# Side-chain changes in a minibinder against a Paenibacillus nucleoside 2-deoxyribosyltransferase

The target was nucleoside 2-deoxyribosyltransferase from Paenibacillus.

Target sequence: MLNVVVLGFAMEPLEGFPDIVWASHDSSTASDLSNREYALIIEKVIMQADAVLVNLDVDALTSTEVVIMHHAYIHKKPIMGVGFREKEPVIEEMVSKRVVDLDAAVVHMRTHYTVISSG

Starting binder sequence: RRRLRRSLRRARGMFQFLRFAFQGIAEGSAIRRAGEEEFERIYRRLKEKLEEEEEGEEGEEEEEEFLEELREILRFLLRLLYRAIEEEEEEEEQ

Predicted structure:
């Protein structure tokens, strides 16, 4: 199964694709983490992710979401963007593939990011 | 009611986020196994709670108590994860 970190999506639409393990950061449900501890955890999370999926049509990505993208970028994890809204050059540099909607993203990930392994 | 379902879905996404970090802990670690068992139990509880909310039976105070319980579980898992990261760093220094 693919491990995917999502940025800027509501979780409900993702439930239509249960063959993908969807993870999201949500500091509102985390309690007393220090910022330093959370930053270390983000790096560990990204090391285990197969891809990051980002909604490019949101008005703005939070600083944490950009940090998540940065970790994915430097660890060579694919970052798939949904939508066509123009973003700052730094964000656009990090996005490796753009698709029109969530369904297209899922098809692309299933066909290109799946690693078959025993065990 | 819609607010609770949204919060539970966000909590599930966040627990999965932390589960990714736990999967990066050394194979065979007791902390990794304990964390994975806890995550599976939590996901079953969250799924059951979301199904109960679709039936619409609980009061607002019970909902807030459940969310507070989830926050405590998150705090516990974050501490466990941080200790596991520290243990890996100590082993690498030897």
């Amino acid at each position: 199964m693919l491990n995917v970190v999502v940025l800027g999506f509501a979780m409900e639409p993702l439930e239509g694709f249960p063959d993908i393990v969807w993870a999201s950061h949500d500091s509102s449900t985390a309690s007393d983490l220090s910022n330093r501890e959370y930053a270390l955890i983000i790096e560990k999370v990204i090391m285990q992710a197969d891809a990051v999926l980002v909604n490019l049509d949101v008005d703005a990505l939070t600083s944490t979401e950009v940090v998540i993208m940065h970790h994915a970028y430097i660890h060579k994890k694919p970052i798939m963007g949904v939508g066509f809204r123009e973003k700052e050059p730094v964000i656009e540099e990090m996005v490796s593939k753009r698709v029109v909607d969530l369904d297209a993203a899922v098809v692309h990930m299933r066909t290109h990011y799946t690693v078959i392994s025993s065990g | 009611r819609r607010r609770l379902r949204r919060s539970l879905r966000r909590a599930r996404g966040m627990f999965q986020f932390l589960r990714f970090a736990f999967q990066g802990i050394a194979e065979g670690s007791a902390i990794r196994r304990a964390g994975e068992e806890e995550f599976e139990r939590i996901y079953r509880r969250l799924k059951e709670k979301l199904e109960e909310e679709e039936e619409g039976e609980e009061g607002e105070e019970e909902e807030e108590e459940f969310l507070e319980e989830l926050r405590e579980i998150l705090r516990f898992l974050l501490r466990l994860l941080y200790r596991a990261i520290e243990e890996e760093e100590e082993e690498e220094e030897q």

All structures and outcomes below were computed rather than measured, and real binding may differ.

## Design 1: Q16H

The Q16H variant was predicted to bind about as well as the starting design. Gln16, on the binder's first helix, lay against Val21 and Ala23 in a target strand. Histidine kept these contacts and also reached the target's Trp22, but the extra contact brought no evident benefit. The starting design remained the running best.

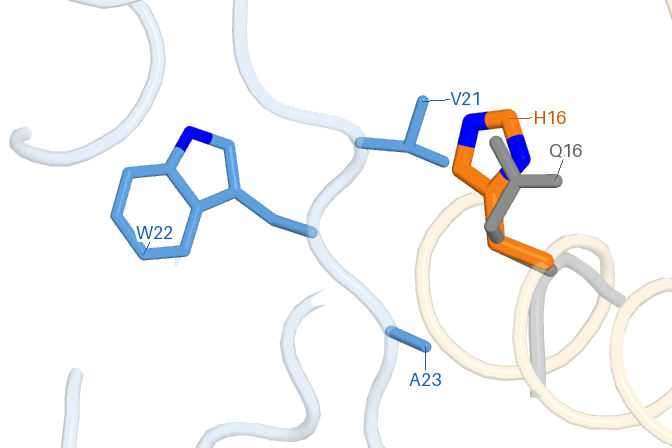
Q16H beside target Val21, Trp22 and Ala23, with the old side chain in gray, the new one in orange and target residues in blue. These views use one predicted model apiece and draw its polar contacts as dashes; only those that persist from model to model count as bonds in the text.

## Design 2: L81N

With L81N, binding was expected to increase relative to the running best. On the binder's third helix, leucine and asparagine alike rested against the target's Ile41. Elsewhere, binder Met14 lost contact with target Tyr38, and binder Gln23 lost its hydrogen bond to target Asn3. These contacts did not explain the gain, though they showed that a polar amide could sit beside this hydrophobic residue. L81N was carried forward.

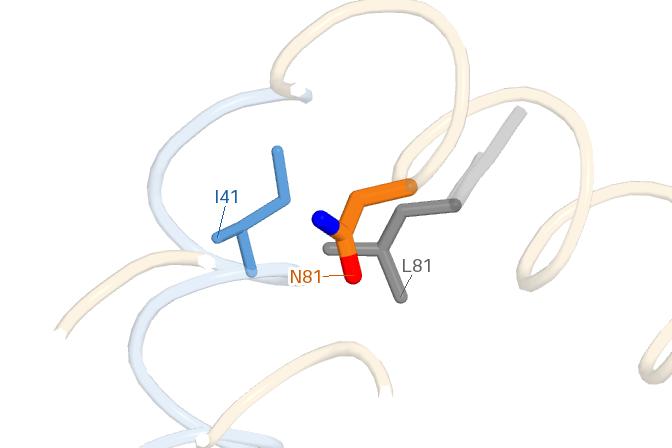
L81N next to target Ile41.

## Design 3: F17D

When F17D was introduced, the predicted verdict was a severe impairment. Phe17 projected from the first helix into a largely hydrophobic pocket formed by the target's Val5, Ala23, Ser24, His25, Tyr38, Val45 and Ile68. With aspartate, the binder could not be placed reliably on the target. A short, charged side chain would probably leave the pocket unfilled and be costly to strip of water. The change was discarded.

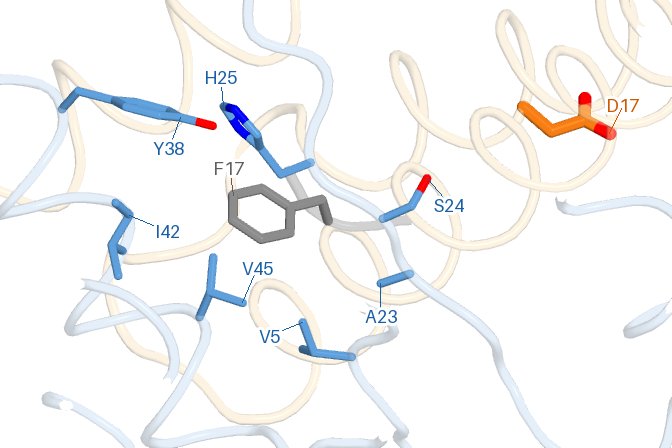
F17D, with the variant laid onto the earlier design's pose, among target Val5, Ala23, Ser24, His25, Tyr38, Ile42 and Val45.

## Design 4: R9K/R75M/I85E

R9K/R75M/I85E probably left the binder holding the target far less tightly. On the first helix, Lys9 preserved arginine's contacts with target Met11, Glu12 and Glu15, including the salt bridge to Glu15. On the third, Met75 touched target Asp32 and Leu33 but could not replace arginine's salt bridge to Asp32. Glu85 gave up isoleucine's packing against target Leu40 and Ile41 and paired with target Lys44.

The binder's Arg79 and Glu88 also lost their salt bridges, to Asp32 and Lys44 respectively. The disturbance thus centred on the third helix, although no single change could be blamed. None was kept.

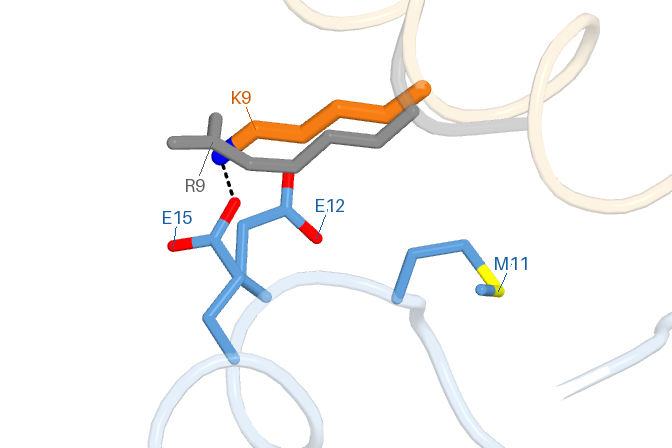
R9K with target Met11, Glu12 and Glu15.

## Design 5: R9K

On its own, R9K gave much the same predicted binding as the running best. Lysine no longer touched the target's Met11, but stayed against Glu12 and kept the salt bridge to Glu15. Either positive side chain seemed to suit this acidic stretch of helix, which pointed to R75M, I85E or the combination as the source of the loss in design 4. Arg9 was retained.

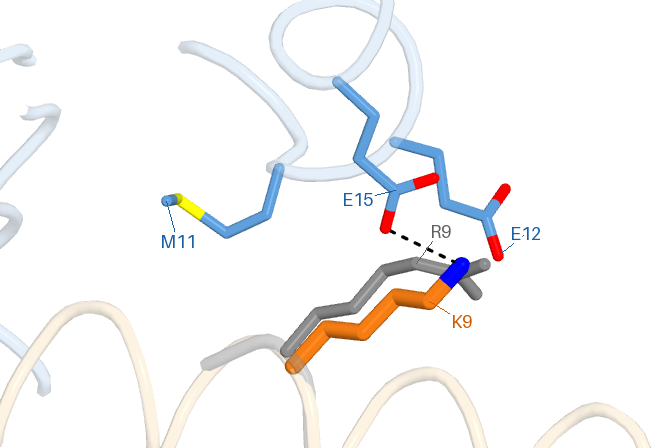
R9K near target Met11, Glu12 and Glu15.

## Design 6: F17H

For F17H, binding was expected to fall below that of the running best. Histidine still met the target's Ser24, His25 and Val45, but lost phenylalanine's contacts with Val5, Ala23, Tyr38 and Ile68. Binder Leu78 also parted from target Ile41. A smaller, more polar ring allowed the complex to form in the model, yet apparently filled the pocket less well. Phe17 stayed.

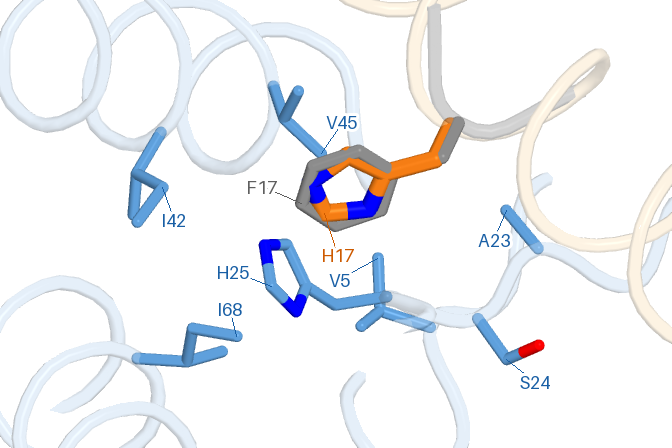
F17H among target Val5, Ala23, Ser24, His25, Ile42, Val45 and Ile68.

## Design 7: R10S/F17L/R79K

The computed verdict on R10S/F17L/R79K was weaker binding. Position 10, on the first helix, only grazed target Met11, Ser24 and Asp26, whether arginine or serine. Leu17 kept much of phenylalanine's packing but fell short of target Tyr38 and Ile68. On the third helix, Lys79 lost arginine's salt bridge to target Asp32 and merely brushed Leu33. Incomplete filling of the pocket would agree with the earlier changes at position 17, but leucine was not tested alone. The set was dropped.

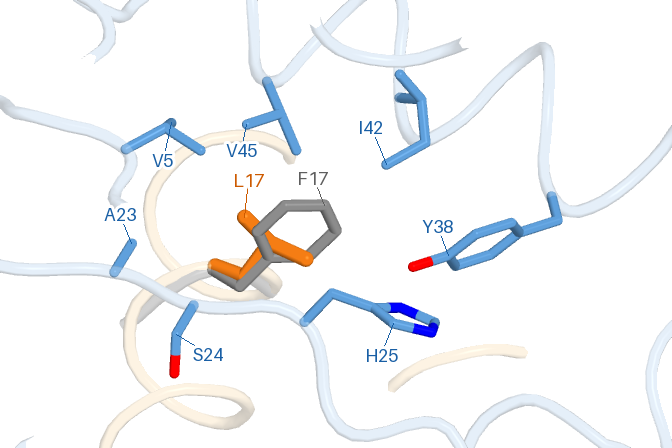
F17L among target Val5, Ala23, Ser24, His25, Tyr38, Ile42 and Val45.

## Design 8: A21V

A21V was likely to leave the binder much less tightly bound. Ala21, on the first helix, sat directly against Val45 in a target helix. Although larger, valine made only glancing contact with the target's Ile41, Lys44 and Val45.

Nearby contacts shifted: binder Phe17 gained target Ile42, while binder Met14 lost target Thr29. A branched side chain may have been too bulky where the helices approached each other, forcing the binder to sit differently. Alanine was retained.

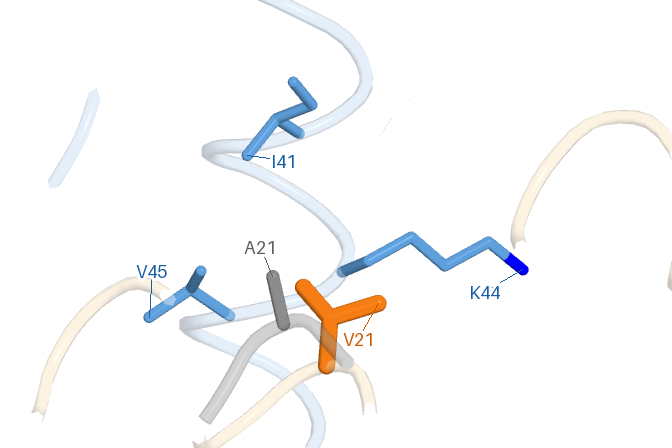
A21V facing target Ile41, Lys44 and Val45.

## Design 9: R10M/M14A/Q23T

The R10M/M14A/Q23T variant was predicted to bind less well than the running best. Of these first-helix positions, 10 remained marginal to the interface, and Thr23 touched target Gln48 as glutamine had. Met14 had lain along the target loop at His25, Asp26 and Thr29, with a backbone hydrogen bond to Ser24. Alanine lost that bond and scarcely reached Ser24 and Asp26. Loss of this hold on the loop was a plausible cause, though not an isolated one. The changes were not kept.

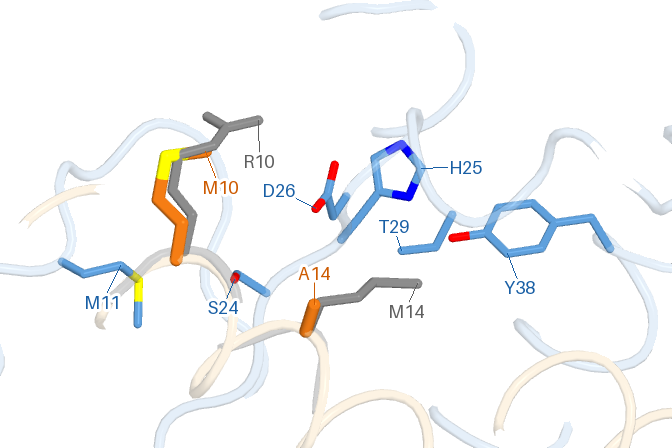
M14A and R10M with target Met11, Ser24, His25, Asp26, Thr29 and Tyr38.

## Design 10: R79D

With R79D, binding was expected to stay level with the running best. The charge reversal removed the salt bridge to target Asp32 and left only a faint contact with Leu33, while binder Tyr82 gained a hydrogen bond to target Glu37. The bridge was either worth little or offset by the new bond. This also made R79K a less likely cause of the decline in design 7. Arg79 stayed.

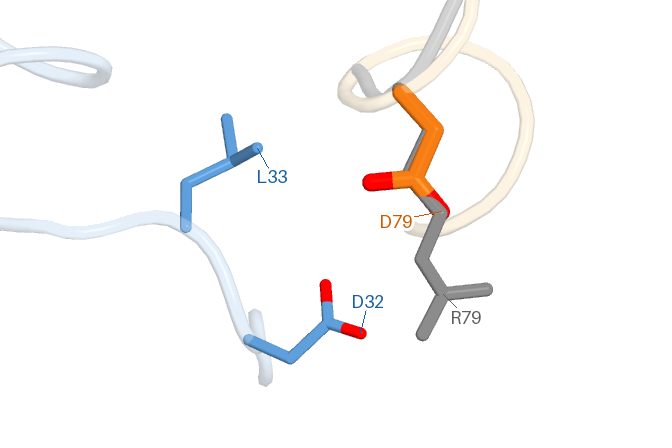
R79D near target Asp32 and Leu33.

## Design 11: F20M

When F20M was introduced, the prediction was an improvement. Phe20, on the first helix, spanned the target's strand residues Asn3, Val5, Val21 and Ala23 and its helical Val45 and Gln48. Methionine kept Asn3, Val45 and Gln48, let go of the others and added Ala49. Binder Met14 also regained target Tyr38. A flexible hydrophobic chain may have fitted between strand and helix more comfortably than a rigid ring, even while touching less. F20M joined L81N in the running best.

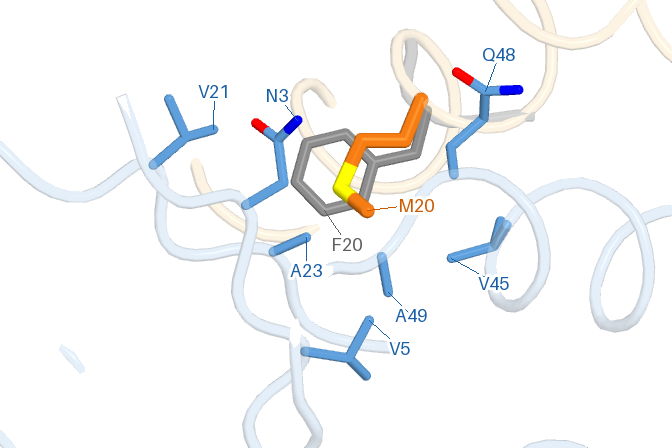
F20M among target Asn3, Val5, Val21, Ala23, Val45, Gln48 and Ala49.

## Design 12: R10Y/F17R/R75K

In all likelihood, R10Y/F17R/R75K weakened binding drastically. No dependable arrangement of the complex emerged, so the new side chains had no contacts to interpret. Beforehand, Arg10 had hardly touched the target, Phe17 had filled the hydrophobic pocket, and Arg75 had paired with target Asp32. A charge in the pocket was the leading suspect, given the similar result with F17D, but the other changes could have contributed. All were discarded.

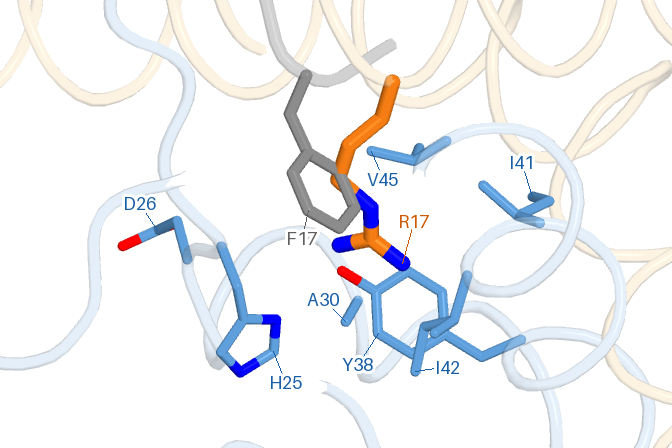
F17R, with the variant laid onto the earlier design's pose, near target His25, Asp26, Ala30, Tyr38, Ile41, Ile42 and Val45.

## Design 13: I85M

The I85M variant was predicted to bind far more weakly than the running best. Ile85, on the third helix, nestled against Leu40, Ile41 and Lys44 of a target helix. Methionine kept Leu40 and Lys44 but lost Ile41, and binder Tyr82 lost target Leu33. Glutamate at this position had also lost Ile41 in design 4. The site therefore seemed to need isoleucine's compact, branched shape as well as its hydrophobicity. Ile85 was retained.

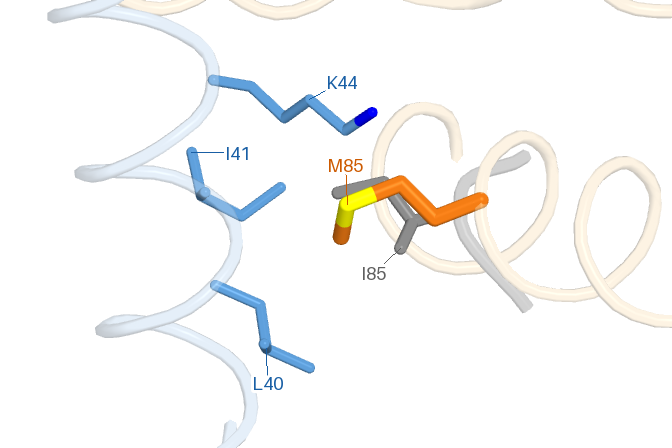
I85M against target Leu40, Ile41 and Lys44.

## Design 14: G13A/G28S/L78A

With G13A/G28S/L78A, binding was expected to decrease. On the first helix, Ala13 kept glycine's backbone hydrogen bond to target Ser24 and added packing against Ala23 and Ser24. Ser28, in a binder loop previously without steady target contact, formed a hydrogen bond to target Lys44. On the third helix, Ala78 retained only Leu33 from leucine's contacts with target Ala30, Leu33, Tyr38 and Ile41.

Further hydrogen bonds appeared elsewhere, but binder Met14 lost target Tyr38 and its backbone bond to Ser24, and binder Phe17 lost target Ile68. The new polar contacts apparently did not compensate, though the responsible change could not be singled out. The set was dropped.

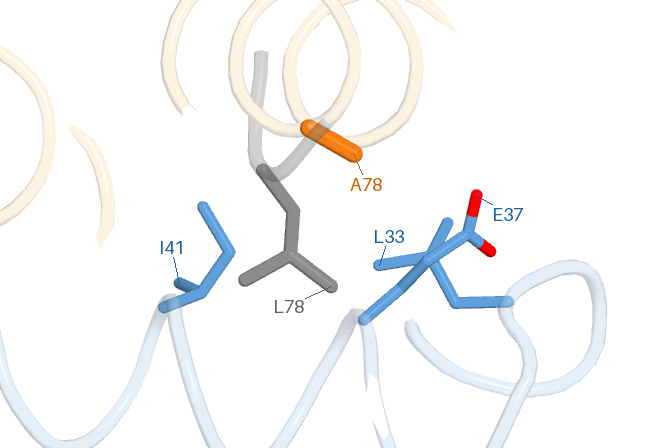
L78A, with the old binder laid onto the new pose, near target Leu33, Glu37 and Ile41.

## Design 15: M14H/R71K/L78A

For M14H/R71K/L78A, the predicted verdict was stronger binding. His14 formed hydrogen bonds to the target backbone at Ser24 and Asp26 and packed against Asp26, Thr29 and Tyr38, giving up methionine's contact with His25. On the third helix, Lys71 reached target Thr29, whereas arginine had made no lasting contact. Ala78 again touched only Leu33. Binder Met20, Leu74 and Tyr82 gained target Ala23, Thr29 and Leu40, respectively.

Histidine offers both a flat packing surface and hydrogen-bonding nitrogens, which may have suited this polar loop, but no change was tested alone. L78A had now appeared in both a decline and a gain, so leucine's broader packing was evidently dispensable in at least one setting. All three changes were carried forward.

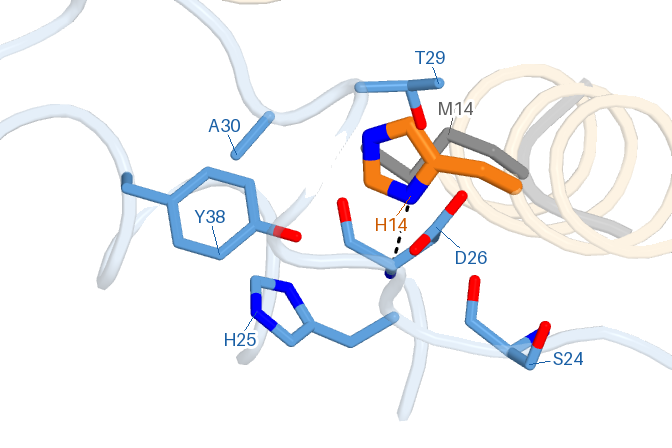
M14H beside target Ser24, His25, Asp26, Thr29, Ala30 and Tyr38.

## Design 16: Q16H/Q23D/L67W

Q16H/Q23D/L67W probably left the binder less tightly bound. His16 again added target Trp22 to its contacts with Val21 and Ala23. Asp23 pressed against target Gln48, which glutamine had only skimmed. Trp67, on the third helix, reached target Asp26 and Thr29, where leucine had made no steady contact.

Binder His14 gained contacts with target His25 and Thr29 but lost Tyr38, and binder Phe17 lost target Ile68. Since Q16H had earlier been neutral, suspicion fell on the other changes. None was kept.

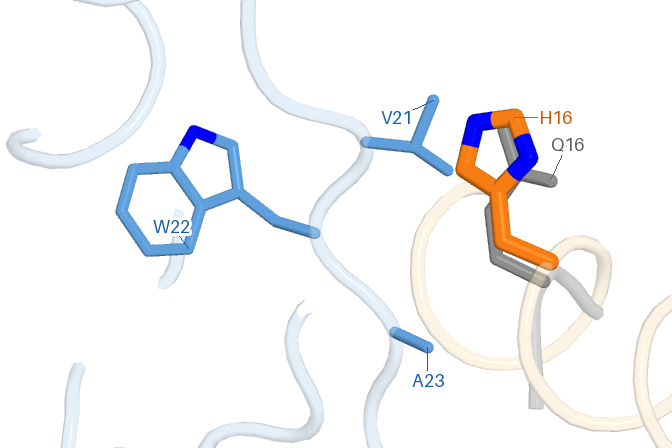
Q16H beside target Val21, Trp22 and Ala23.

## Design 17: Q23D

Alone, Q23D was predicted to bind much less well than the running best. Aspartate again lay against target Gln48. Binder His14 again shifted toward target His25 and Thr29 and away from Tyr38, while binder Phe17 lost both Ala23 and Ile68 of the target. The recurring pattern suggested that aspartate unsettled the first helix and could account for the decline in design 16. The contacts did not explain why that decline had been milder. Gln23 was retained.

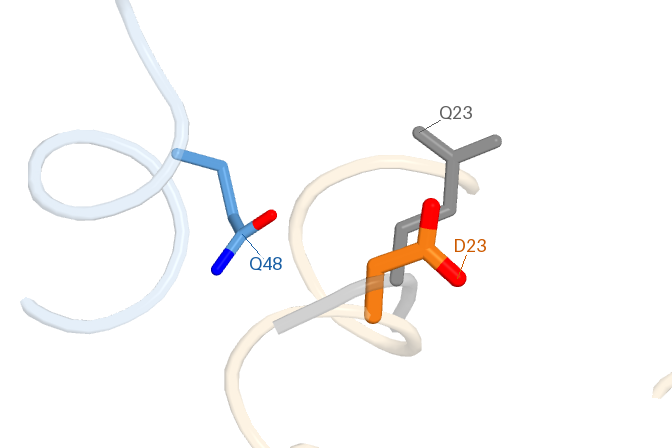
Q23D next to target Gln48.

## The final design

Design 15 was the overall best. It carried M14H/F20M/R71K/L78A/L81N, had a confidently modelled interface and was predicted to bind far better than the starting design.

Final binder sequence: RRRLRRSLRRARGHFQFLRMAFQGIAEGSAIRRAGEEEFERIYRRLKEKLEEEEEGEEGEEEEEEFLEELKEILRFLARLNYRAIEEEEEEEEQ

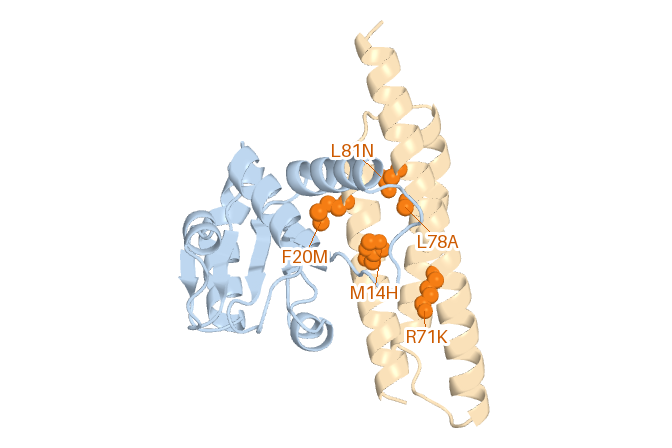
The whole final complex, with the target in pale blue, the binder in pale orange and side chains that differ from the start as orange spheres.

## What the predictions favored

On the binder's first helix, the predictions favored phenylalanine at 17, filling the pocket around target Ala23, Tyr38, Val45 and Ile68. Flexible methionine was preferred at 20, small alanine at 21 and neutral glutamine at 23. Gly13 and His14 held the backbone of the target's Ser24–Asp26 loop, although histidine's benefit was seen only together with R71K/L78A.

On the third helix, the predictions favored branched isoleucine at 85, against target Leu40, Ile41 and Lys44, and asparagine over leucine at 81. Salt bridges flanked the packing, from binder Arg9 and Arg12 to target Glu15, Arg75 to Asp32, and Glu88 to Lys44, though their individual worth was not established. Lysine at 9, histidine at 16 and aspartate at 79 were tolerated.

The changes to avoid were charged or smaller, more polar residues at 17, added bulk at 21, aspartate at 23 and methionine at 85. In these models, new contacts at the edge seldom made up for loosening the central pocket.